# Nanobody design against *Kluyveromyces* SWR1-complex protein 7

Target, SWR1-complex protein 7: MSTQNDSIALLLLQITLYHQQELAHADSSLSLDELLVEPIVDNTVVEKFTSHSMVQIYAPELAPLNIRSIKGLISDLFTNTNIQEPKNLITLANHYYSERLNYLQEEKIPELIQQMKDEYRKLAE

Starting nanobody, numbered sequentially: QVQLQESGGGLVQAGGSLRLSCAASGSTSSIKTMGWYRQAPGKEREFVAGISRSRNTNYADSVKGRFTISRDNAKNTVYLQMNSLKPEDTAVYYCAVVTNPLGAILILNPKNVDYWGQGTQVTVSS

Structure prediction before any mutation:
Amino acid sequence: MSTQNDSIALLLLQITLYHQQELAHADSSLSLDELLVEPIVDNTVVEKFTSHSMVQIYAPELAPLNIRSIKGLISDLFTNTNIQEPKNLITLANHYYSERLNYLQEEKIPELIQQMKDEYRKLAE
Amino acid sequence: QVQLQESGGGLVQAGGSLRLSCAASGSTSSIKTMGWYRQAPGKEREFVAGISRSRNTNYADSVKGRFTISRDNAKNTVYLQMNSLKPEDTAVYYCAVVTNPLGAILILNPKNVDYWGQGTQVTVSS
Repeated sequence: MSTQNDSIALLLLQITLYHQQELAHADSSLSLDELLVEPIVDNTVVEKFTSHSMVQIYAPELAPLNIRSIKGLISDLFTNTNIQEPKNLITLANHYYSERLNYLQEEKIPELIQQMKDEYRKLAE
Repeated sequence: QVQLQESGGGLVQAGGSLRLSCAASGSTSSIKTMGWYRQAPGKEREFVAGISRSRNTNYADSVKGRFTISRDNAKNTVYLQMNSLKPEDTAVYYCAVVTNPLGAILILNPKNVDYWGQGTQVTVSS
């Protein structure tokens, strides 16, 4: 499997969330509670996401995306993420953060430990 | 794990139409994006079309305007309506599934496809 518990989805949600917080702080007519459910996705979100080193290194196919494509990805995150909590940028981000922690603890770290044990066994032979 | 079964392939004359189907079974809740790749003899497998659960679509330039992708989320089935078929469309067509939530774009790179179908032959005669 090429990518599981992909931290790139979490990155997009975090960049988007931070931007909504800045927008609501700068403009008192904007409700953060409403933005968390229907975020404003503008060129700031797009630039920060597509230029981010994690995107450039681990998912370069996302680097050339325009605002329409990024809006589509965010819509996909809202529509297709299965969680029991009410969906907003915070609950979605917490979901993917928890999935990443679970992947690291249950699959990746044990896999790396086993690879190290196997390499030590070869050297001892 | 997800199993994919394609159907709808066959022989058709140039200018004709075919409709491909791919039904998914198994761990279908993990499916985020479904789509189609194709592979002509002697060529590498290439992206054709993809559609997310929220119907965010992408098409290869070579098929835009002629092919339409759609999906039935309740049946976990993706469809490819292929119109104005050309001999160059002759290939084995493979259903593809991406489980990553960014699958609408990630499906464009075959490295990101988590599950492949067995393929269905489409032959377009002149």

All structures and binding outcomes here are predicted from modeled complexes rather than measured.

## 1. K32->I

The CDR1 change K32->I is predicted to impair binding severely. K32 lies against target N80, whereas the isoleucine candidate has no reliable placement. A branched hydrocarbon may suit this polar neighbor less well than flexible lysine.

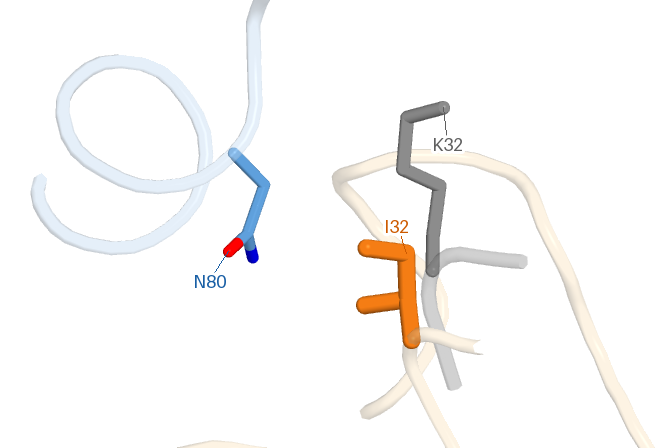
K32->I beside target N80, with the old side chain gray, the new one orange and target residues blue. The close-ups each come from a single predicted structure, whose polar contacts are dashed; the description keeps to bonds found in a majority of the models.

## 2. N109->D and N112->D

With N109->D and N112->D in CDR3, predicted affinity is much lower. N109 grazes target E61 and N112 hydrogen-bonds to it. The candidate docks only uncertainly, plausibly because the aspartates repel the glutamate, though their effects cannot be separated.

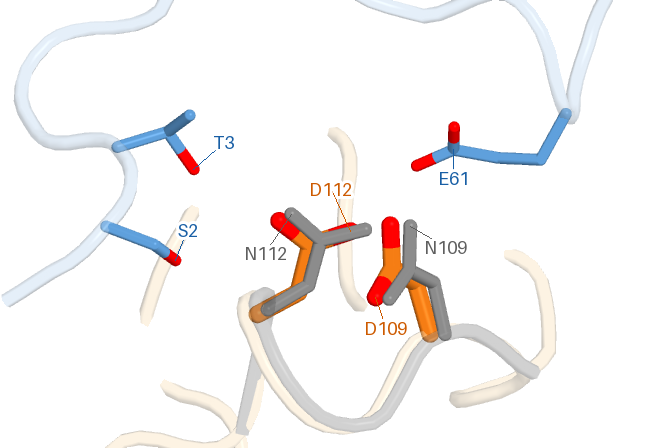
N109->D and N112->D, overlaid on the earlier pose, with target S2, T3 and E61.

## 3. S54->G

S54->G in CDR2 is predicted to improve binding, and this candidate becomes the current lead. Serine hydrogen-bonds to target D76 and rests against T79, while glycine only brushes these residues and N80. The lost contacts do not explain the gain, which may reflect glycine's backbone freedom.

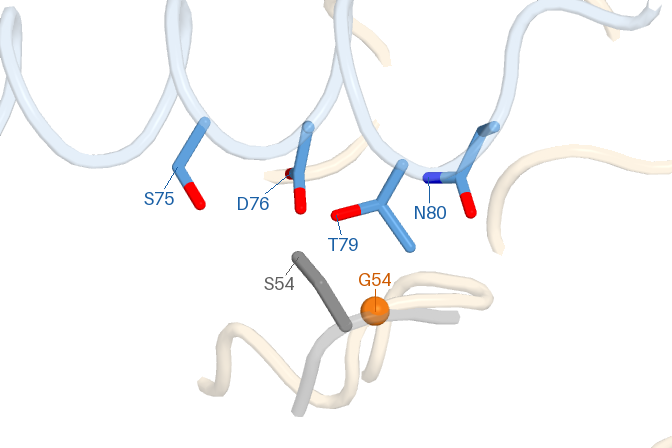
S54->G with target S75, D76, T79 and N80.

## 4. L102->G

By the model, L102->G in CDR3 makes the nanobody far less likely to bind. Leucine nestles against target I8, A9, L73 and L77, a hydrophobic patch formed by helices. Glycine has no side chain to cover it, which probably explains why no convincing complex emerges.

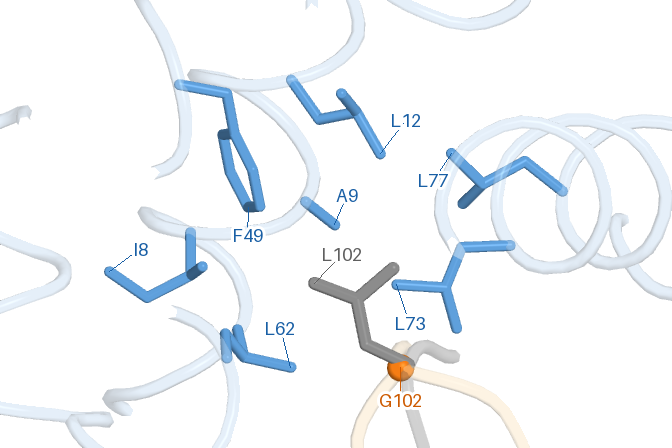
L102->G, overlaid on the earlier pose, with target I8, A9, L12, F49, L62, L73 and L77.

## 5. I105->V

Predicted affinity is higher with I105->V in CDR3, which joins G54 in the current lead. Both side chains contact target E61, L62, L65 and L73. Valine may fit more comfortably while remaining hydrophobic, but the unchanged partners leave the cause open.

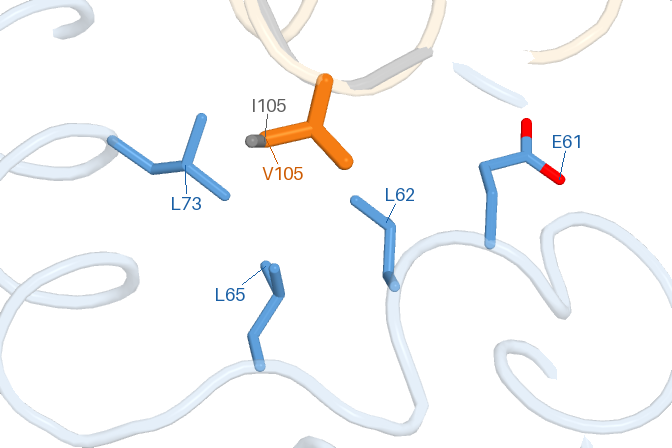
I105->V with target E61, L62, L65 and L73.

## 6. L102->F

L102->F sharply lowers predicted affinity. Leucine's packing against target I8, A9, L73 and L77 gives way to an uncertain placement. Phenylalanine is also hydrophobic, so the difficulty may be accommodating its rigid ring with the loop as it stands.

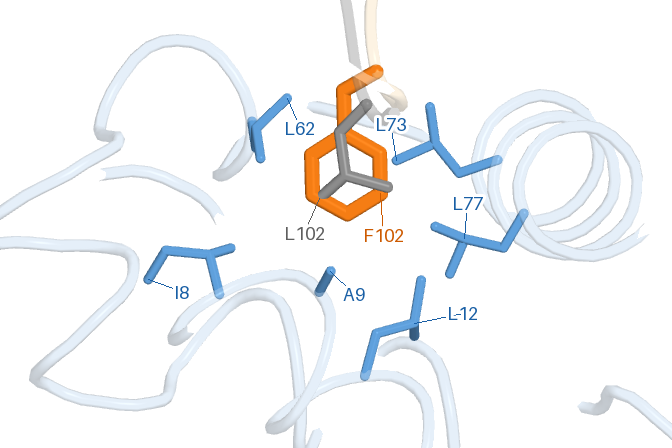
L102->F with target I8, A9, L12, L62, L73 and L77.

## 7. A104->T

The CDR3 change A104->T is predicted to weaken binding greatly. Alanine makes only glancing contact with target D76. Threonine could offer that carboxylate a hydroxyl, yet no dependable complex results, perhaps because its branch fits poorly in this arrangement.

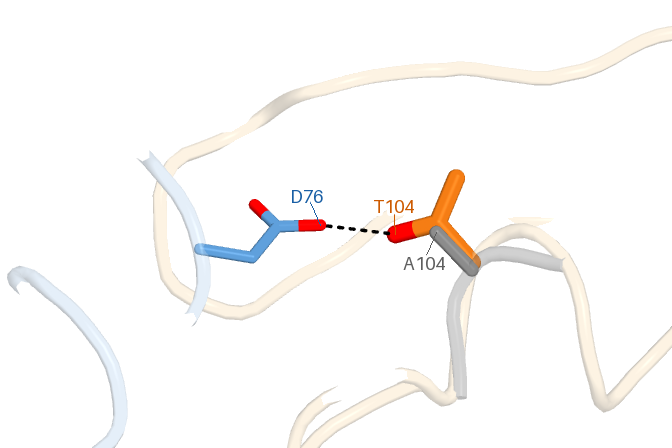
A104->T with target D76.

## 8. R55->G and N100->S

Pairing R55->G in CDR2 with N100->S in CDR3 gives much lower predicted affinity. Binder position 55 has no persistent target contact with either residue. In the current lead, N100 touches target N5 and hydrogen-bonds to its backbone; the shorter serine keeps the contact without the bond. That loss may matter, but so may a more flexible CDR2.

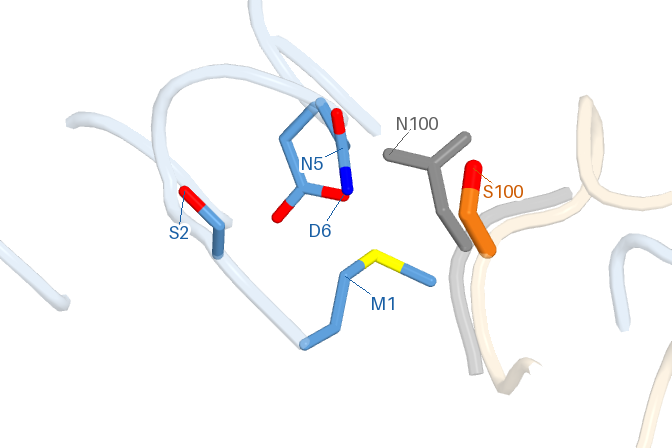
N100->S with target M1, S2, N5 and D6.

## 9. P101->F and L106->A

A candidate carrying P101->F and L106->A, both in CDR3, is far less likely to bind, by the model. P101 sits against target L77 and Y96, and L106 against E61 and L62. The candidate cannot be placed reliably. Losing proline's backbone constraint or leucine's hydrophobic surface could each be responsible.

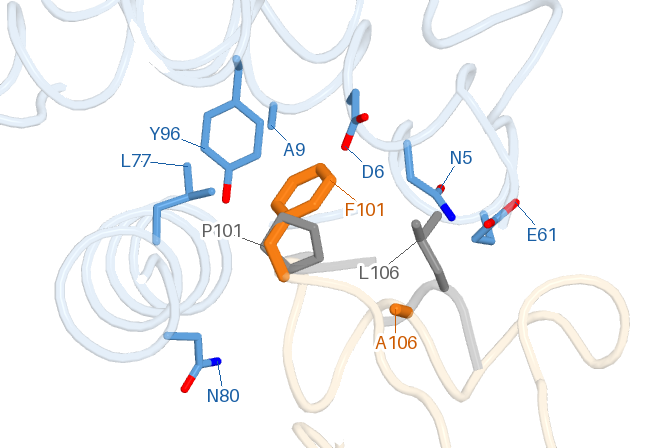
P101->F and L106->A with target N5, D6, A9, E61, L77, N80 and Y96.

## 10. L102->F and A104->T

Together, L102->F and A104->T are predicted to improve binding, and both enter the current lead. F102 retains leucine's partners, target I8, A9, L73 and L77, and also reaches L12 and L62. Where alanine only skimmed target D76, T104 hydrogen-bonds to it through backbone and side chain.

The nanobody also shifts on the target. Binder S52 and N56 release target D76, and binder N100 loses its bond to the N5 backbone. Instead, binder S52 bonds to target T79, while binder T33 and the R53 backbone bond to target N80. Each change alone is strongly unfavorable in the predictions, so the pair appears to support a pose that neither sustains separately.

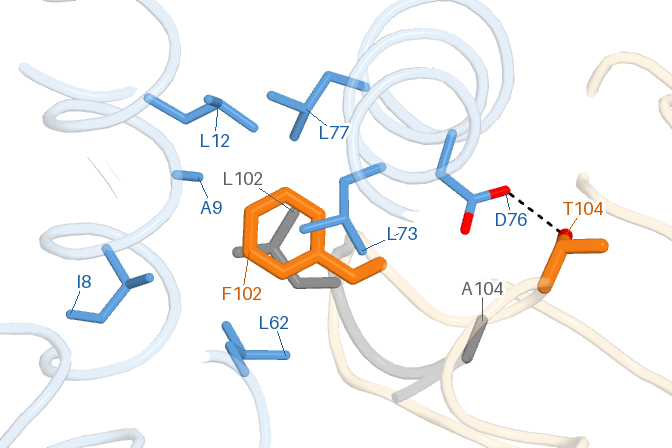
L102->F and A104->T with target I8, A9, L12, L62, L73, D76 and L77.

## 11. T33->L and R53->H

Predicted affinity falls steeply with T33->L in CDR1 and R53->H in CDR2. Leucine cannot reproduce threonine's hydrogen bond to target N80 and has no stable contact. R53 packs against N80 and bonds to it through the backbone, whereas histidine engages N82, in a target loop. The bonds from binder S52 to target T79 and from the binder G103 backbone to target D76 also disappear. The pair seems to loosen the polar network along the helix.

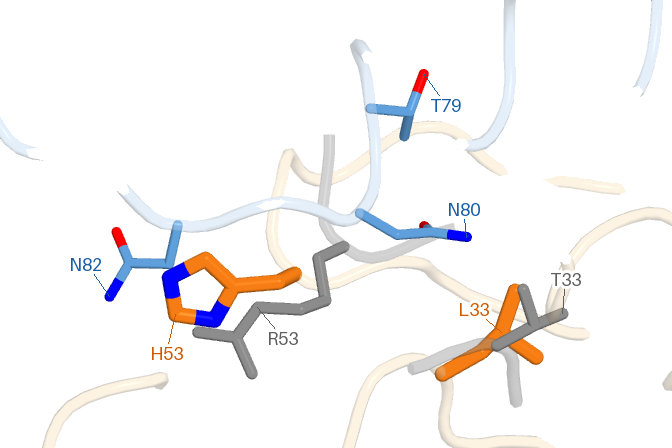
T33->L and R53->H with target T79, N80 and N82.

## 12. T104->F

T104->F is predicted to impair binding substantially. Threonine's hydrogen bonds to target D76 are replaced by ring packing against S69, G72 and L73, and the nanobody moves. Binder S52 and N56 return to D76, and N56 also bonds to the target G72 backbone, but the bonds from binder T33, S52 and R53 to target T79 and N80 are lost. Added hydrophobic contact apparently cannot compensate for the disrupted polar network.

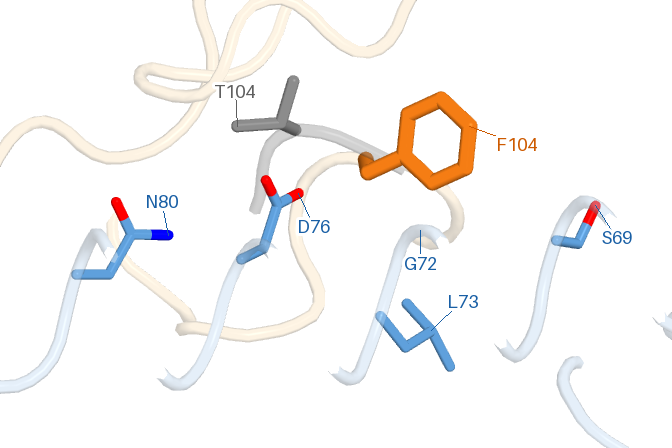
T104->F with target S69, G72, L73, D76 and N80.

## 13. T33->S and V105->L

The model makes binding much less likely with T33->S and V105->L. In the current lead, T33 hydrogen-bonds to target N80, while V105 contacts G72 and L73 and bonds to D76 through its backbone. The candidate has no trustworthy pose. Serine keeps a hydroxyl but may hold it less firmly, and leucine may crowd the helix; neither effect is isolated.

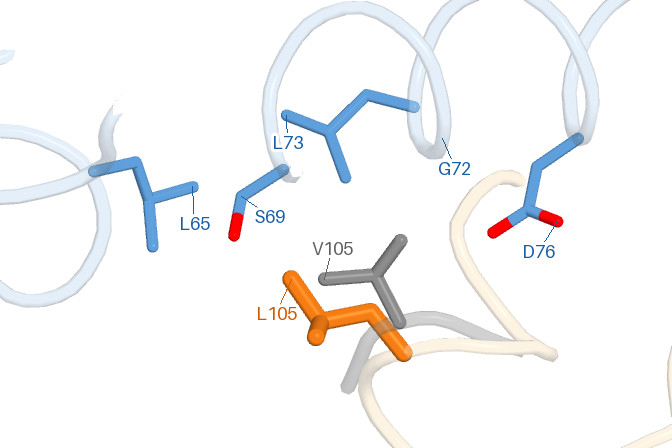
V105->L with target L65, S69, G72, L73 and D76.

## 14. F102->P

With F102->P, predicted affinity is far lower. The phenylalanine ring spans target I8, A9, L12, L62, L73 and L77, and without it the docking is uncertain. Proline probably covers too little of this patch and, following binder P101, may distort the loop.

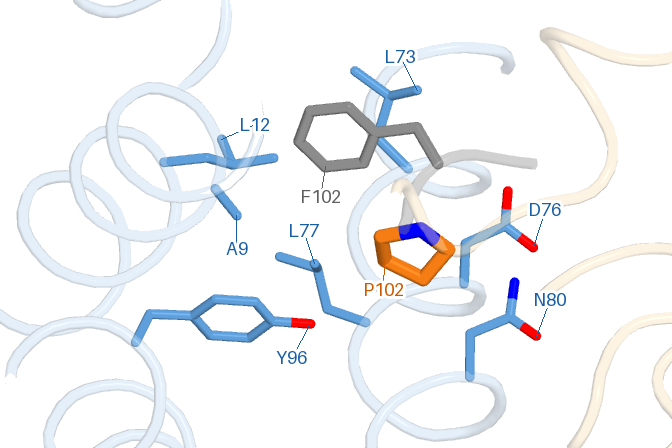
F102->P, overlaid on the earlier pose, with target A9, L12, L73, D76, L77, N80 and Y96.

## 15. N100->M

N100->M brings a large drop in predicted affinity. Asparagine touches and hydrogen-bonds to target N5, whereas the methionine candidate finds no clear position. Taken with the earlier serine candidate, this suggests that the amide's reach and polarity both matter.

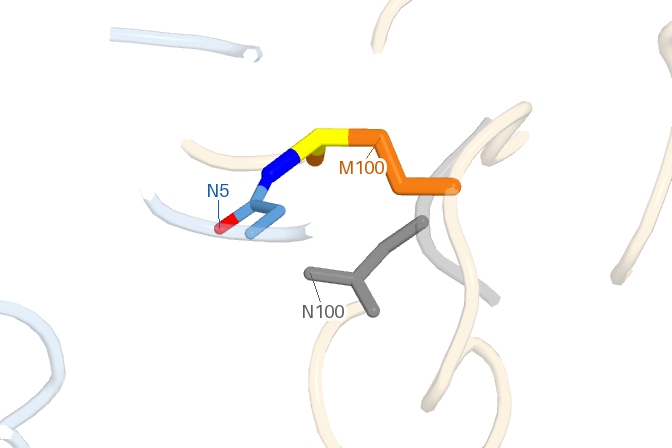
N100->M with target N5.

## 16. F102->N

F102->N is predicted to damage binding heavily. A small polar amide replaces the ring that covers the target's hydrophobic patch around I8, L73 and L77, and no credible complex results. As with glycine and proline, lost nonpolar packing is the likely cause.

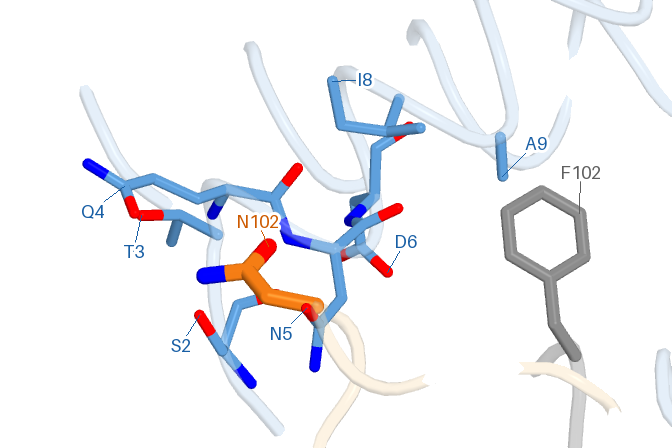
F102->N, overlaid on the earlier pose, with target S2, T3, Q4, N5, D6, I8 and A9.

## What the predictions favor

The best design carries S54->G, L102->F, A104->T and I105->V. Its interface is modeled confidently, and its predicted affinity is much higher than that of the starting nanobody.

Final sequence: QVQLQESGGGLVQAGGSLRLSCAASGSTSSIKTMGWYRQAPGKEREFVAGISRGRNTNYADSVKGRFTISRDNAKNTVYLQMNSLKPEDTAVYYCAVVTNPFGTVLILNPKNVDYWGQGTQVTVSS

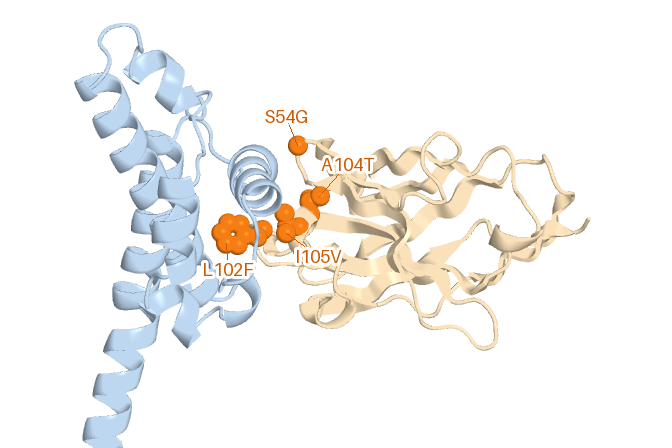
The final complex, with the target pale blue, the binder pale orange and side chains that differ from the start as orange spheres.

The predictions favor a large hydrophobic side chain at binder position 102, covering target I8, A9, L12, L62, L73 and L77. Phenylalanine serves best when accompanied by binder T104, whose hydroxyl joins the backbone of binder residues 103 to 105 in binding target D76. Alongside, binder V105 provides compact packing against target G72 and L73, and binder P101 meets target L77 and Y96.

The surrounding interface favors polar partners. Binder N100 bonds to target N5, and binder N56 to target S75. Binder S52 and the G54 backbone engage target T79, while binder K32, T33 and R53 gather around target N80.

The models discourage small or polar residues at binder position 102, an aromatic ring at 104, and hydrophobic replacements at 32 or 100. Added acidic residues near target E61 look unfavorable in the starting pose. Binder positions 102 and 104 are best chosen together, since their predicted effects reverse when the changes are combined.